# Designing a minibinder for a DUF5606 domain protein

A tryptophan on one of the target's helices marks the site, with an open strand edge and a pair of acidic residues nearby. The target is a DUF5606 domain-containing protein from a Bacteroidales bacterium, and the binder has 66 residues. All structures and binding outcomes here are computed, not measured.

Target sequence: MSLKGILSIATYPGLYKHVAQAKNGLIVESIVDGKRTMAYATSRISALEDISIYTTDGDTKLSDVYKNIYNVLEGKPTPFAPKKAKDEELIELFAKALPNWDTDRVYVSDIKRAFSWYNILVEKGYVDGKDDEPEQKEAEAPAAEGEAAQEGGVKTRKRTRKKAADTDAEANAEAPKAE

Starting binder: PSEEEIFAPYGGLYISEPSESSFEIYYYLYRELEKKGSLSPEEEEAYYYHKYFIMRYLENKRRRNQ

Predicted complex (target, then binder):
């Protein structure tokens, strides 16, 4: 099972699959209804494969949590509507999948979101009980790696302190730390 | 926006570390905004959102290569 290419897009309902790059954004496909649309670069886009859940011992990948949920539910969606379930039901099921979840940093609303996504993904076949496949980027083909020859100086230039300071100044101006 | 708001957009469901495939998406979107040169407040927020994920990926890669 892999969450690769699965996206959450701020203000967009449901979950999306990355389809292709396009000018000013991405072409994405709704997992819920299959409709393709543009996700503009102005949207906040989060890839599900990067998401983890806080635990008392560190964190756990969302994909691993979903593997556990899948096994607990024997591959079925949750036996309740996550948005309308009682907190007790949500917590009881979630604890079966992640018994050491961090109750100070993970809220019931987060659990509802995780189960809502699970239901979409399991019904569409994106979640199964298998371990995640290793992220293998070898499919890019050896010929494409020829462009990597230019990597020699680019990364060091991106790392100049001037760019970081300029970016930090903009972020600080936007962050309301002064309250 | 704070760093926690950027990396924890869903509270306890947070962005731990961009994968290489996710880095490619974030880098592309970052570059599309950079090309515009003049960004609206919404565009600027998205720019920093993607930038922090890119930086975390690159930082971890640099550490591993030390």
């Amino acid at each position: 099972m892999s969450l690769k290419g699965i996206l959450s897009i701020a203000t967009y309902p449901g979950l999306y699959k990355h389809v292709a790059q396009a000018k000013n954004g991405l072409i994405v496909e709704s997992i819920v209804d299959g409709k393709r649309t543009m996700a503009y670069a102005t949207s906040r886009i989060s890839a599900l494969e990067d998401i983890s859940i806080y635990t008392t011992d560190g964190d756990t990948k969302l994909s691993d949590v979903y593997k556990n949920i899948y096994n607990v539910l024997e591959g079925k969606p949750t036996p309740f509507a996550p948005k309308k379930a009682k907190d007790e039901e949500l917590i009881e099921l979630f604890a079966k999948a992640l018994p050491n979840w961090d109750t100070d940093r993970v809220y019931v609303s987060d659990i509802k979101r995780a189960f809502s996504w699970y239901n979409i993904l399991v019904e569409k076949g994106y979640v199964d009980g298998k371990d995640d496949e290793p992220e293998q980027k070898e499919a890019e083909a050896p010929a494409a790696e020829g462009e990597a020859a230019q990597e020699g100086g680019v990364k060091t230039r991106k790392r100049t302190r001037k760019k970081a300071a300029d970016t930090d100044a903009e972020a600080n101006a936007e962050a309301p730390k002064a309250e | 926006p704070s760093e926690e708001e950027i990396f924890a957009p869903y509270g306890g469901l947070y962005i731990s570390e961009p994968s290489e495939s996710s880095f490619e998406i974030y880098y592309y979107l970052y570059r599309e905004l950079e090309k515009k040169g003049s960004l609206s407040p919404e565009e600027e927020e998205a720019y920093y959102y993607h930038k922090y994920f890119i930086m975390r990926y690159l930082e971890n890669k640099r550490r591993r290569n030390q």

At the start, binder Y10 rests on target W117, and the binder's short strand pairs with the target's at S52. Its second helix lies across target L7, L26 and I45, and its third meets target T42 and R44. Each design is made from the current lead, the best design so far, and compared with it.

## 1. Y27R and E42Q

The Y27R, E42Q variant is predicted to bind about as well as the current lead. In the binder's second helix, Y27 lies against target K158, whereas arginine finds no lasting partner. In the third helix, Q42 touches target T42 just as the glutamate does. Neither the ring at 27 nor the charge at 42 seems essential, and the lead stays.

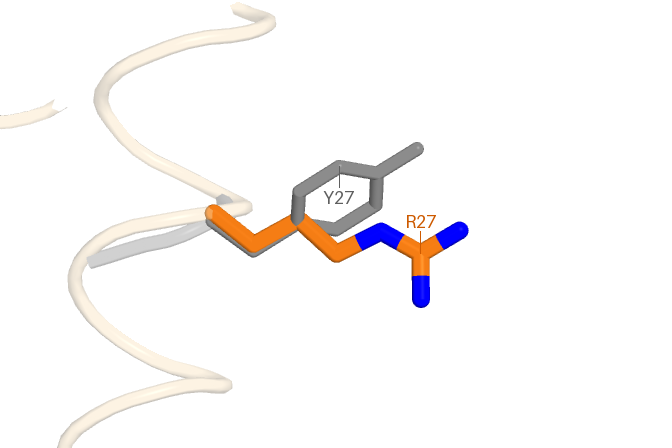
Y27R, with the old binder overlaid on the new pose, the old side chain gray and the new one orange; target residues, blue in close-ups, are too distant to appear. The close-ups each come from a single predicted structure, whose polar contacts are dashed; a bond that most other predictions lack is treated as absent in the text.

## 2. L58M and K61E

Modeled here are L58M and K61E, which appear to leave binding essentially unaffected. Neither third-helix position holds a steady contact before or after, which may be why even a charge reversal is tolerated. The pose shifts and binder Y49 gains a hydrogen bond to the backbone of target I45, but the replacements are not kept.

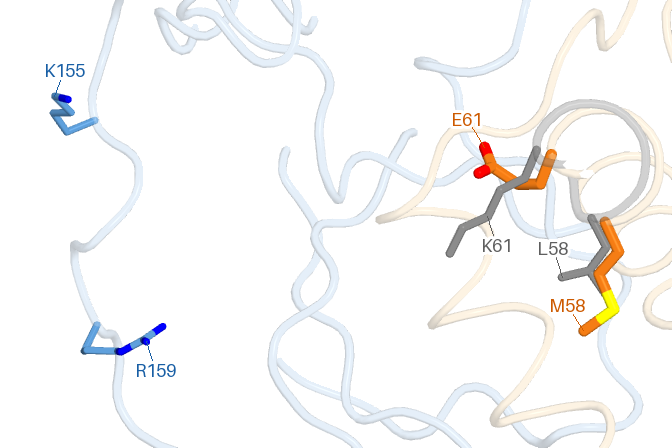
L58M and K61E, with target K155 and R159.

## 3. L29E and A46N

Introducing L29E and A46N lowers the predicted affinity. Binder L29, in the second helix, sits on target G25, L26 and A41, a nonpolar patch that glutamate only grazes. In the third helix, N46 adds hydrogen bonds to the backbone of target A41 and T42, while binder E32 loses its hold on target N24. Placing a charge on the nonpolar patch is a plausible cost, though it is not tested alone. Both replacements are dropped.

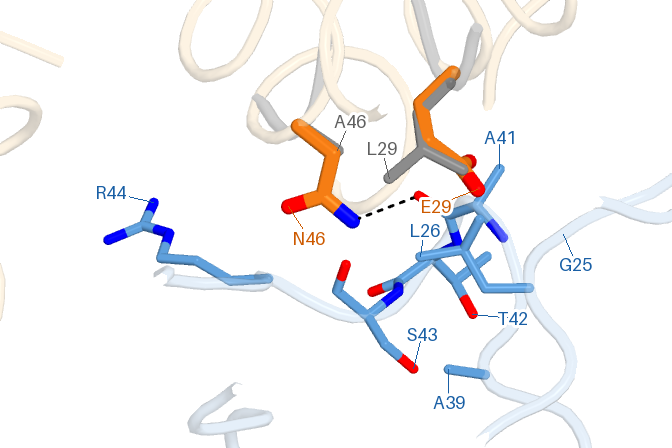
L29E and A46N beside target G25, L26, A41 and T42, with the old binder overlaid on the new pose.

## 4. E32K and Y49W

Against the current lead, E32K with Y49W is predicted to make a far poorer binder. In the lead, second-helix E32 hydrogen-bonds to the backbone of target N24, and third-helix Y49 lies along target R44. The variant cannot be placed reliably, so its contacts are unknown. Either the reversed charge or the bulkier ring could be responsible, and neither is kept.

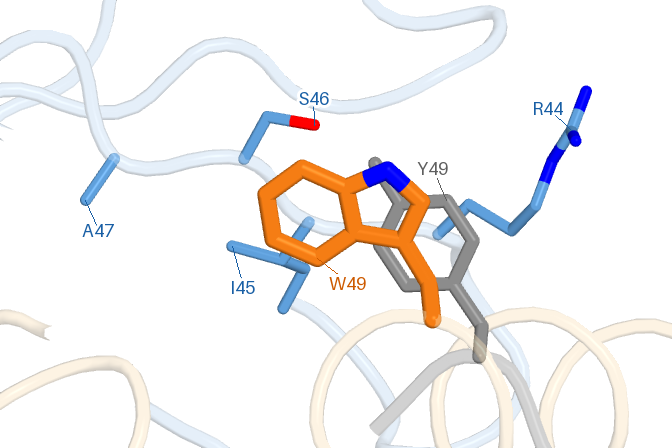
Y49W by target R44, I45, S46 and A47, with the variant placed on the earlier design's pose.

## 5. E43Y and A46N

The E43Y, A46N variant is predicted to be a weaker binder than the current lead. Both third-helix positions touch target T42 before and after, and N46 also bonds to its backbone. Binder K36 and Y49 gain hydrogen bonds too, so the contacts do not explain the decline. A46N is common to this design and design 3, which makes it suspect without isolating it. The lead stands.

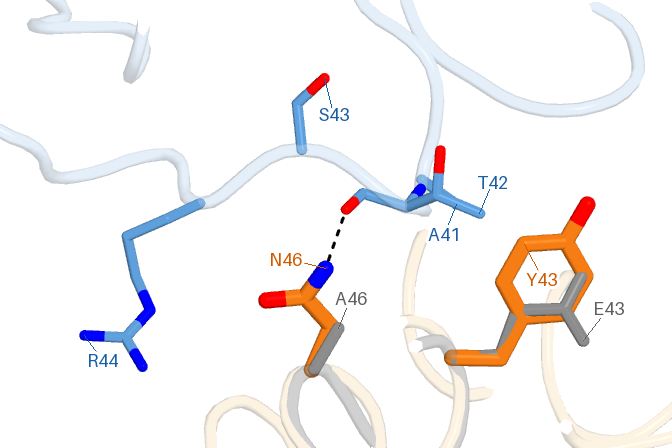
A46N and E43Y near target A41, T42, S43 and R44, with the old binder overlaid on the new pose.

## 6. G12Q, L29F and L33Q

This design models G12Q, L29F and L33Q, which together appear to impair binding. Loop residue Q12 keeps the glycine's backbone bond to target D110 and reaches target Y107. In the second helix, F29 extends the leucine's contacts to target Y40 and I45, and Q33 stays on target A41. However, the pose moves and binder Y10 loses target S8 and R113. The added bulk may unseat that tyrosine, and the set is discarded.

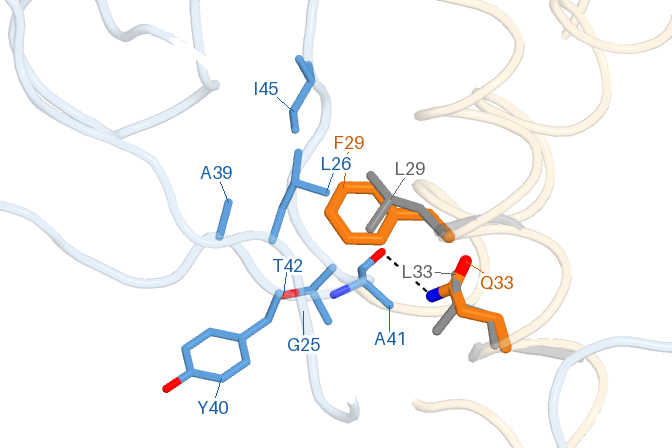
L29F and L33Q among target G25, L26, Y40, A41 and I45, with the old binder overlaid on the new pose.

## 7. A8H and K51Y

Introducing A8H and K51Y raises the predicted affinity. Binder A8, in the loop before the strand, has no steady partner, whereas histidine rests against target Y54 and hydrogen-bonds to it. Third-helix K51 only brushes target K163, and Y51 makes no lasting contact. A ring that can both pack and bond suits a tyrosine, so H8 is the likelier contributor, though removing a lysine near another lysine may help. Both enter the lead.

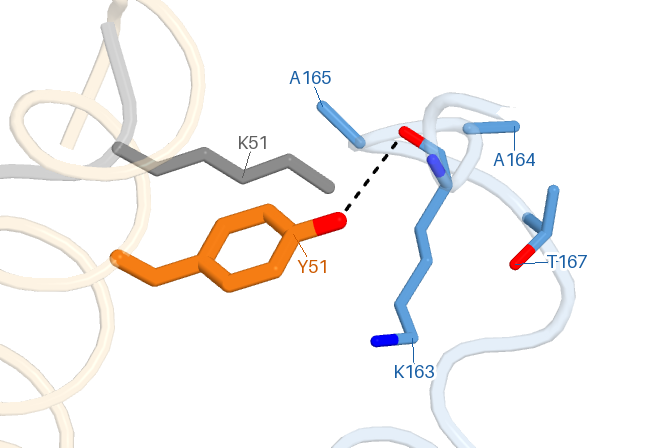
K51Y, with target K163, A164, A165 and T167.

## 8. S19D and Y30R

Compared with the current lead, S19D and Y30R are predicted to leave a much poorer binder. Loop residue S19 hydrogen-bonds to target E49 and D50, and second-helix Y30 touches target P176. No trustworthy pose emerges for the variant. Aspartate would put a negative charge beside the acidic pair in place of a hydroxyl donor, a likely penalty, although Y30R may share the blame. Neither is retained.

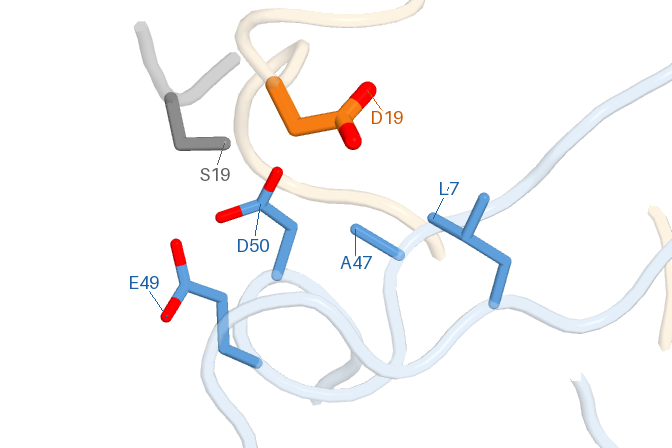
S19D, with target L7, A47, E49 and D50.

## 9. S19H and Q66D

The S19H, Q66D variant is expected to bind more weakly than the current lead. H19 keeps the serine's bonds to target D50 but only leans on target E49, and binder Y26 slips off target I45. The binder's terminal residue has no steady contact in either form. Together with design 8, this suggests that position 19 prefers a small, neutral donor. The lead is unchanged.

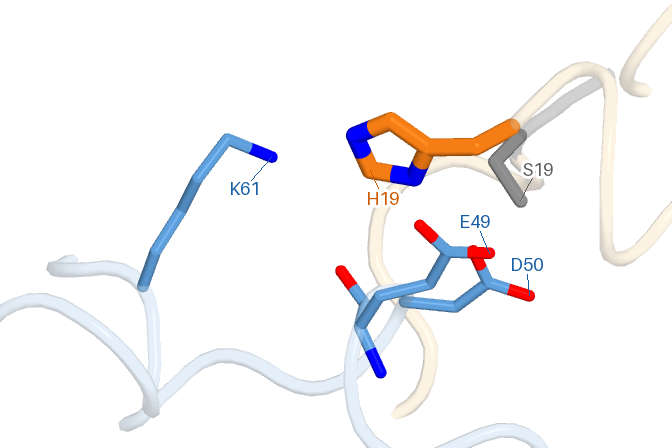
S19H, with target E49, D50 and K61.

## 10. P18R and E59A

Modeled in this case are P18R and E59A, and they appear to impair binding severely. Binder loop position 18 only skims target D50 as either proline or arginine, so the new positive charge earns no salt bridge. Third-helix position 59 stays off the target. The pose shifts, but these contacts do not account for so large a loss. Both replacements are dropped.

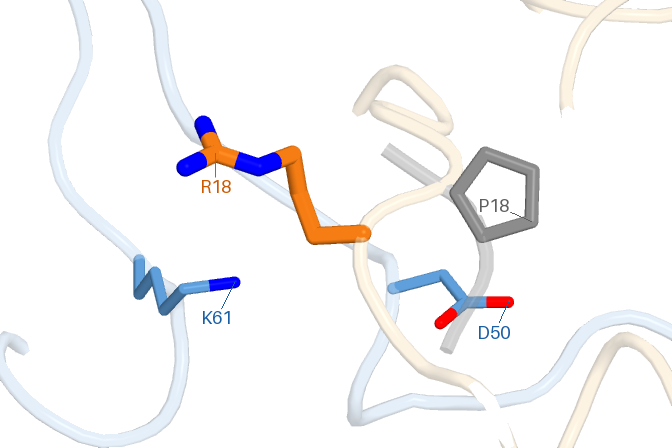
P18R, with target D50 and K61.

## 11. E17Y, P18V and S21E

Introducing E17Y, P18V and S21E increases the predicted affinity. In the binder loop, E17 only grazes target D50 and K61, whereas Y17 lies on target E49 and D50 and bonds to the E49 backbone. V18 is as peripheral as the proline. In the second helix, E21 gives up the serine's hydrogen bond to target E49, bringing like charges together, but reaches target K4.

A neutral ring may suit the acidic pair better than glutamate, though the credit cannot be divided. All three replacements carry forward.

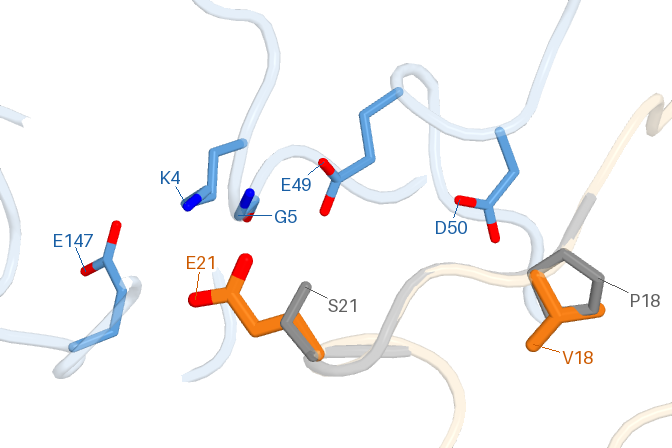
S21E and P18V near target K4, E49 and D50, with the old binder overlaid on the new pose.

## 12. Y10L and E21D

Against the current lead, Y10L with E21D is predicted to give a far poorer binder. Loop residue Y10 hydrogen-bonds to target S8 and lies against target S8, R113 and W117. Leucine, lacking ring and hydroxyl, touches target I51 instead and bonds to R113 through its backbone. D21 forms a salt bridge with target K4, but binder L13 loses target A114 and Y17 loses target E49. Emptying the tyrosine's site probably outweighs the new ion pair, and the lead stays.

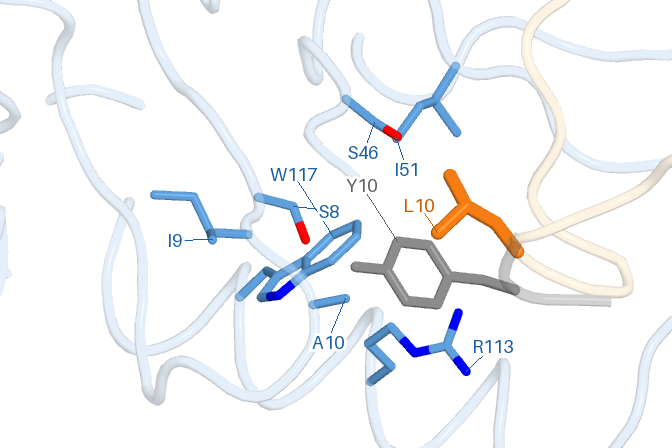
Y10L, with target S8, I51, R113 and W117.

## 13. S22I and M55R

The S22I, M55R variant is predicted to be a stronger binder than the current lead. Second-helix S22 hydrogen-bonds to target D50, while isoleucine settles onto target I45, S46 and A47. Third-helix position 55 has no steady contact either way, and binder E43 leaves target T42. Covering a largely nonpolar patch seems worth more than the lost bond, although I22 is not tested alone. Both replacements join the lead.

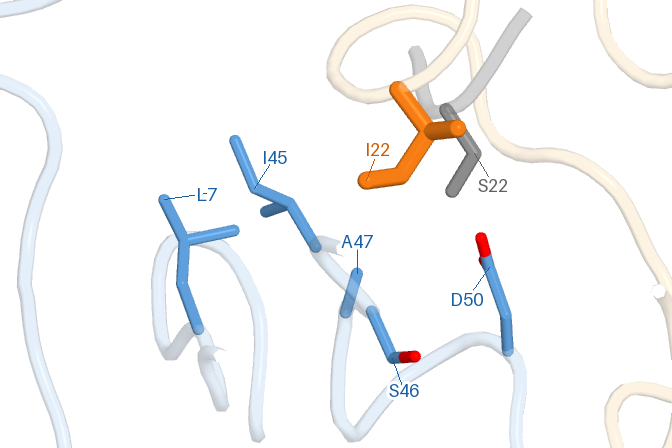
S22I, with target L7, I45, S46, A47 and D50.

## 14. L13N and Y28N

Here the model carries L13N and Y28N, which appear to weaken binding greatly. On the binder strand, L13 fits among target I53, D110, R113 and A114, but asparagine only brushes D110. Second-helix Y28 covers target Q21 and L26 and bonds to the backbone of target A22, while N28 keeps only Q21. Binder I25 and L29 also lose target L7 and L26, respectively. Short polar side chains probably leave both sites underfilled, and neither is kept.

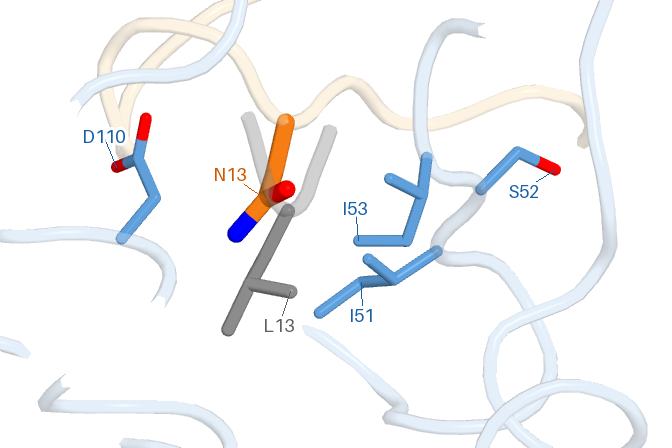
L13N near target I51, S52, I53 and D110, with the old binder overlaid on the new pose.

## 15. Y17E and Y27M

Introducing Y17E and Y27M keeps the predicted affinity about the same. In this lead, binder Y17 only grazes target D50. The restored glutamate sits near that like charge but forms a salt bridge with target K61, which may compensate. M27 gives up the tyrosine's contact with target A169 and its hydrogen bond to target N172. Position 27 again looks tolerant, and Y17 seems dispensable despite design 11. The lead stands.

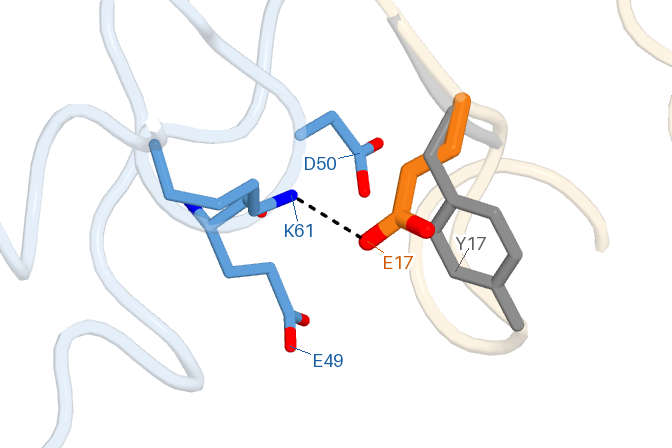
Y17E, with target E49, D50 and K61.

## 16. E42D and E44K

Relative to the current lead, E42D and E44K are predicted to leave binding about level. In the third helix, the shorter D42 hardly reaches target T42, which the glutamate touches, and position 44 stays clear of the target. Binder Y48, H50 and Y51 pick up contacts with no evident benefit. As in design 1, position 42 looks peripheral, and the replacements are not kept.

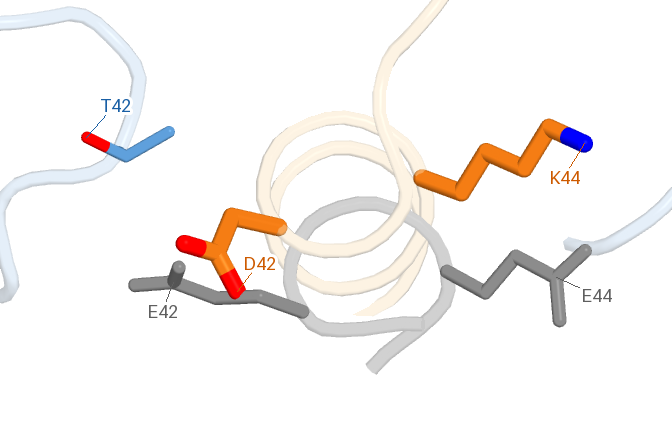
E42D and E44K, with target T42.

## What the target wants

The best binder is design 13, which carries A8H, E17Y, P18V, S21E, S22I, K51Y and M55R. It is predicted to bind far better than the start, with a confidently modeled interface.

Final binder: PSEEEIFHPYGGLYISYVSEEIFEIYYYLYRELEKKGSLSPEEEEAYYYHYYFIRRYLENKRRRNQ

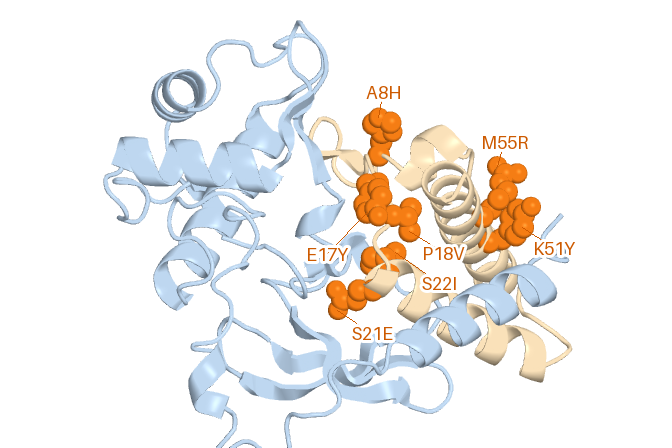
The final complex, with the target pale blue, the binder pale orange and side chains that differ from the start as orange spheres.

Because replacements come in groups, single-position preferences are inferences. The predictions favor a tyrosine at binder position 10 against target S8, R113 and W117, a hydrophobic side chain at 13 by target I53 and A114, and a hydrogen-bonding ring at 8 against target Y54. Binder Y14 and S16, never varied, make backbone bonds to target S52 and D50. Beside target E49 and D50, binder position 19 does best as a small, neutral donor.

Along the binder's second helix, the models favor nonpolar packing: I22 on target I45 and A47, Y28 on target Q21 and L26, and L29 on target G25, L26 and A41. Binder E32 and Y49 are safest left alone. Binder positions 17, 27 and 42 tolerate the replacements tried, and contacts with the target's charged C-terminal stretch vary between poses.

The predictions argue against acid or bulk at binder position 19, charge at 29, asparagine at 13, 28 or 46, and changes that dislodge Y10. Extra contacts alone do not ensure better predicted binding, especially when the central packing loosens.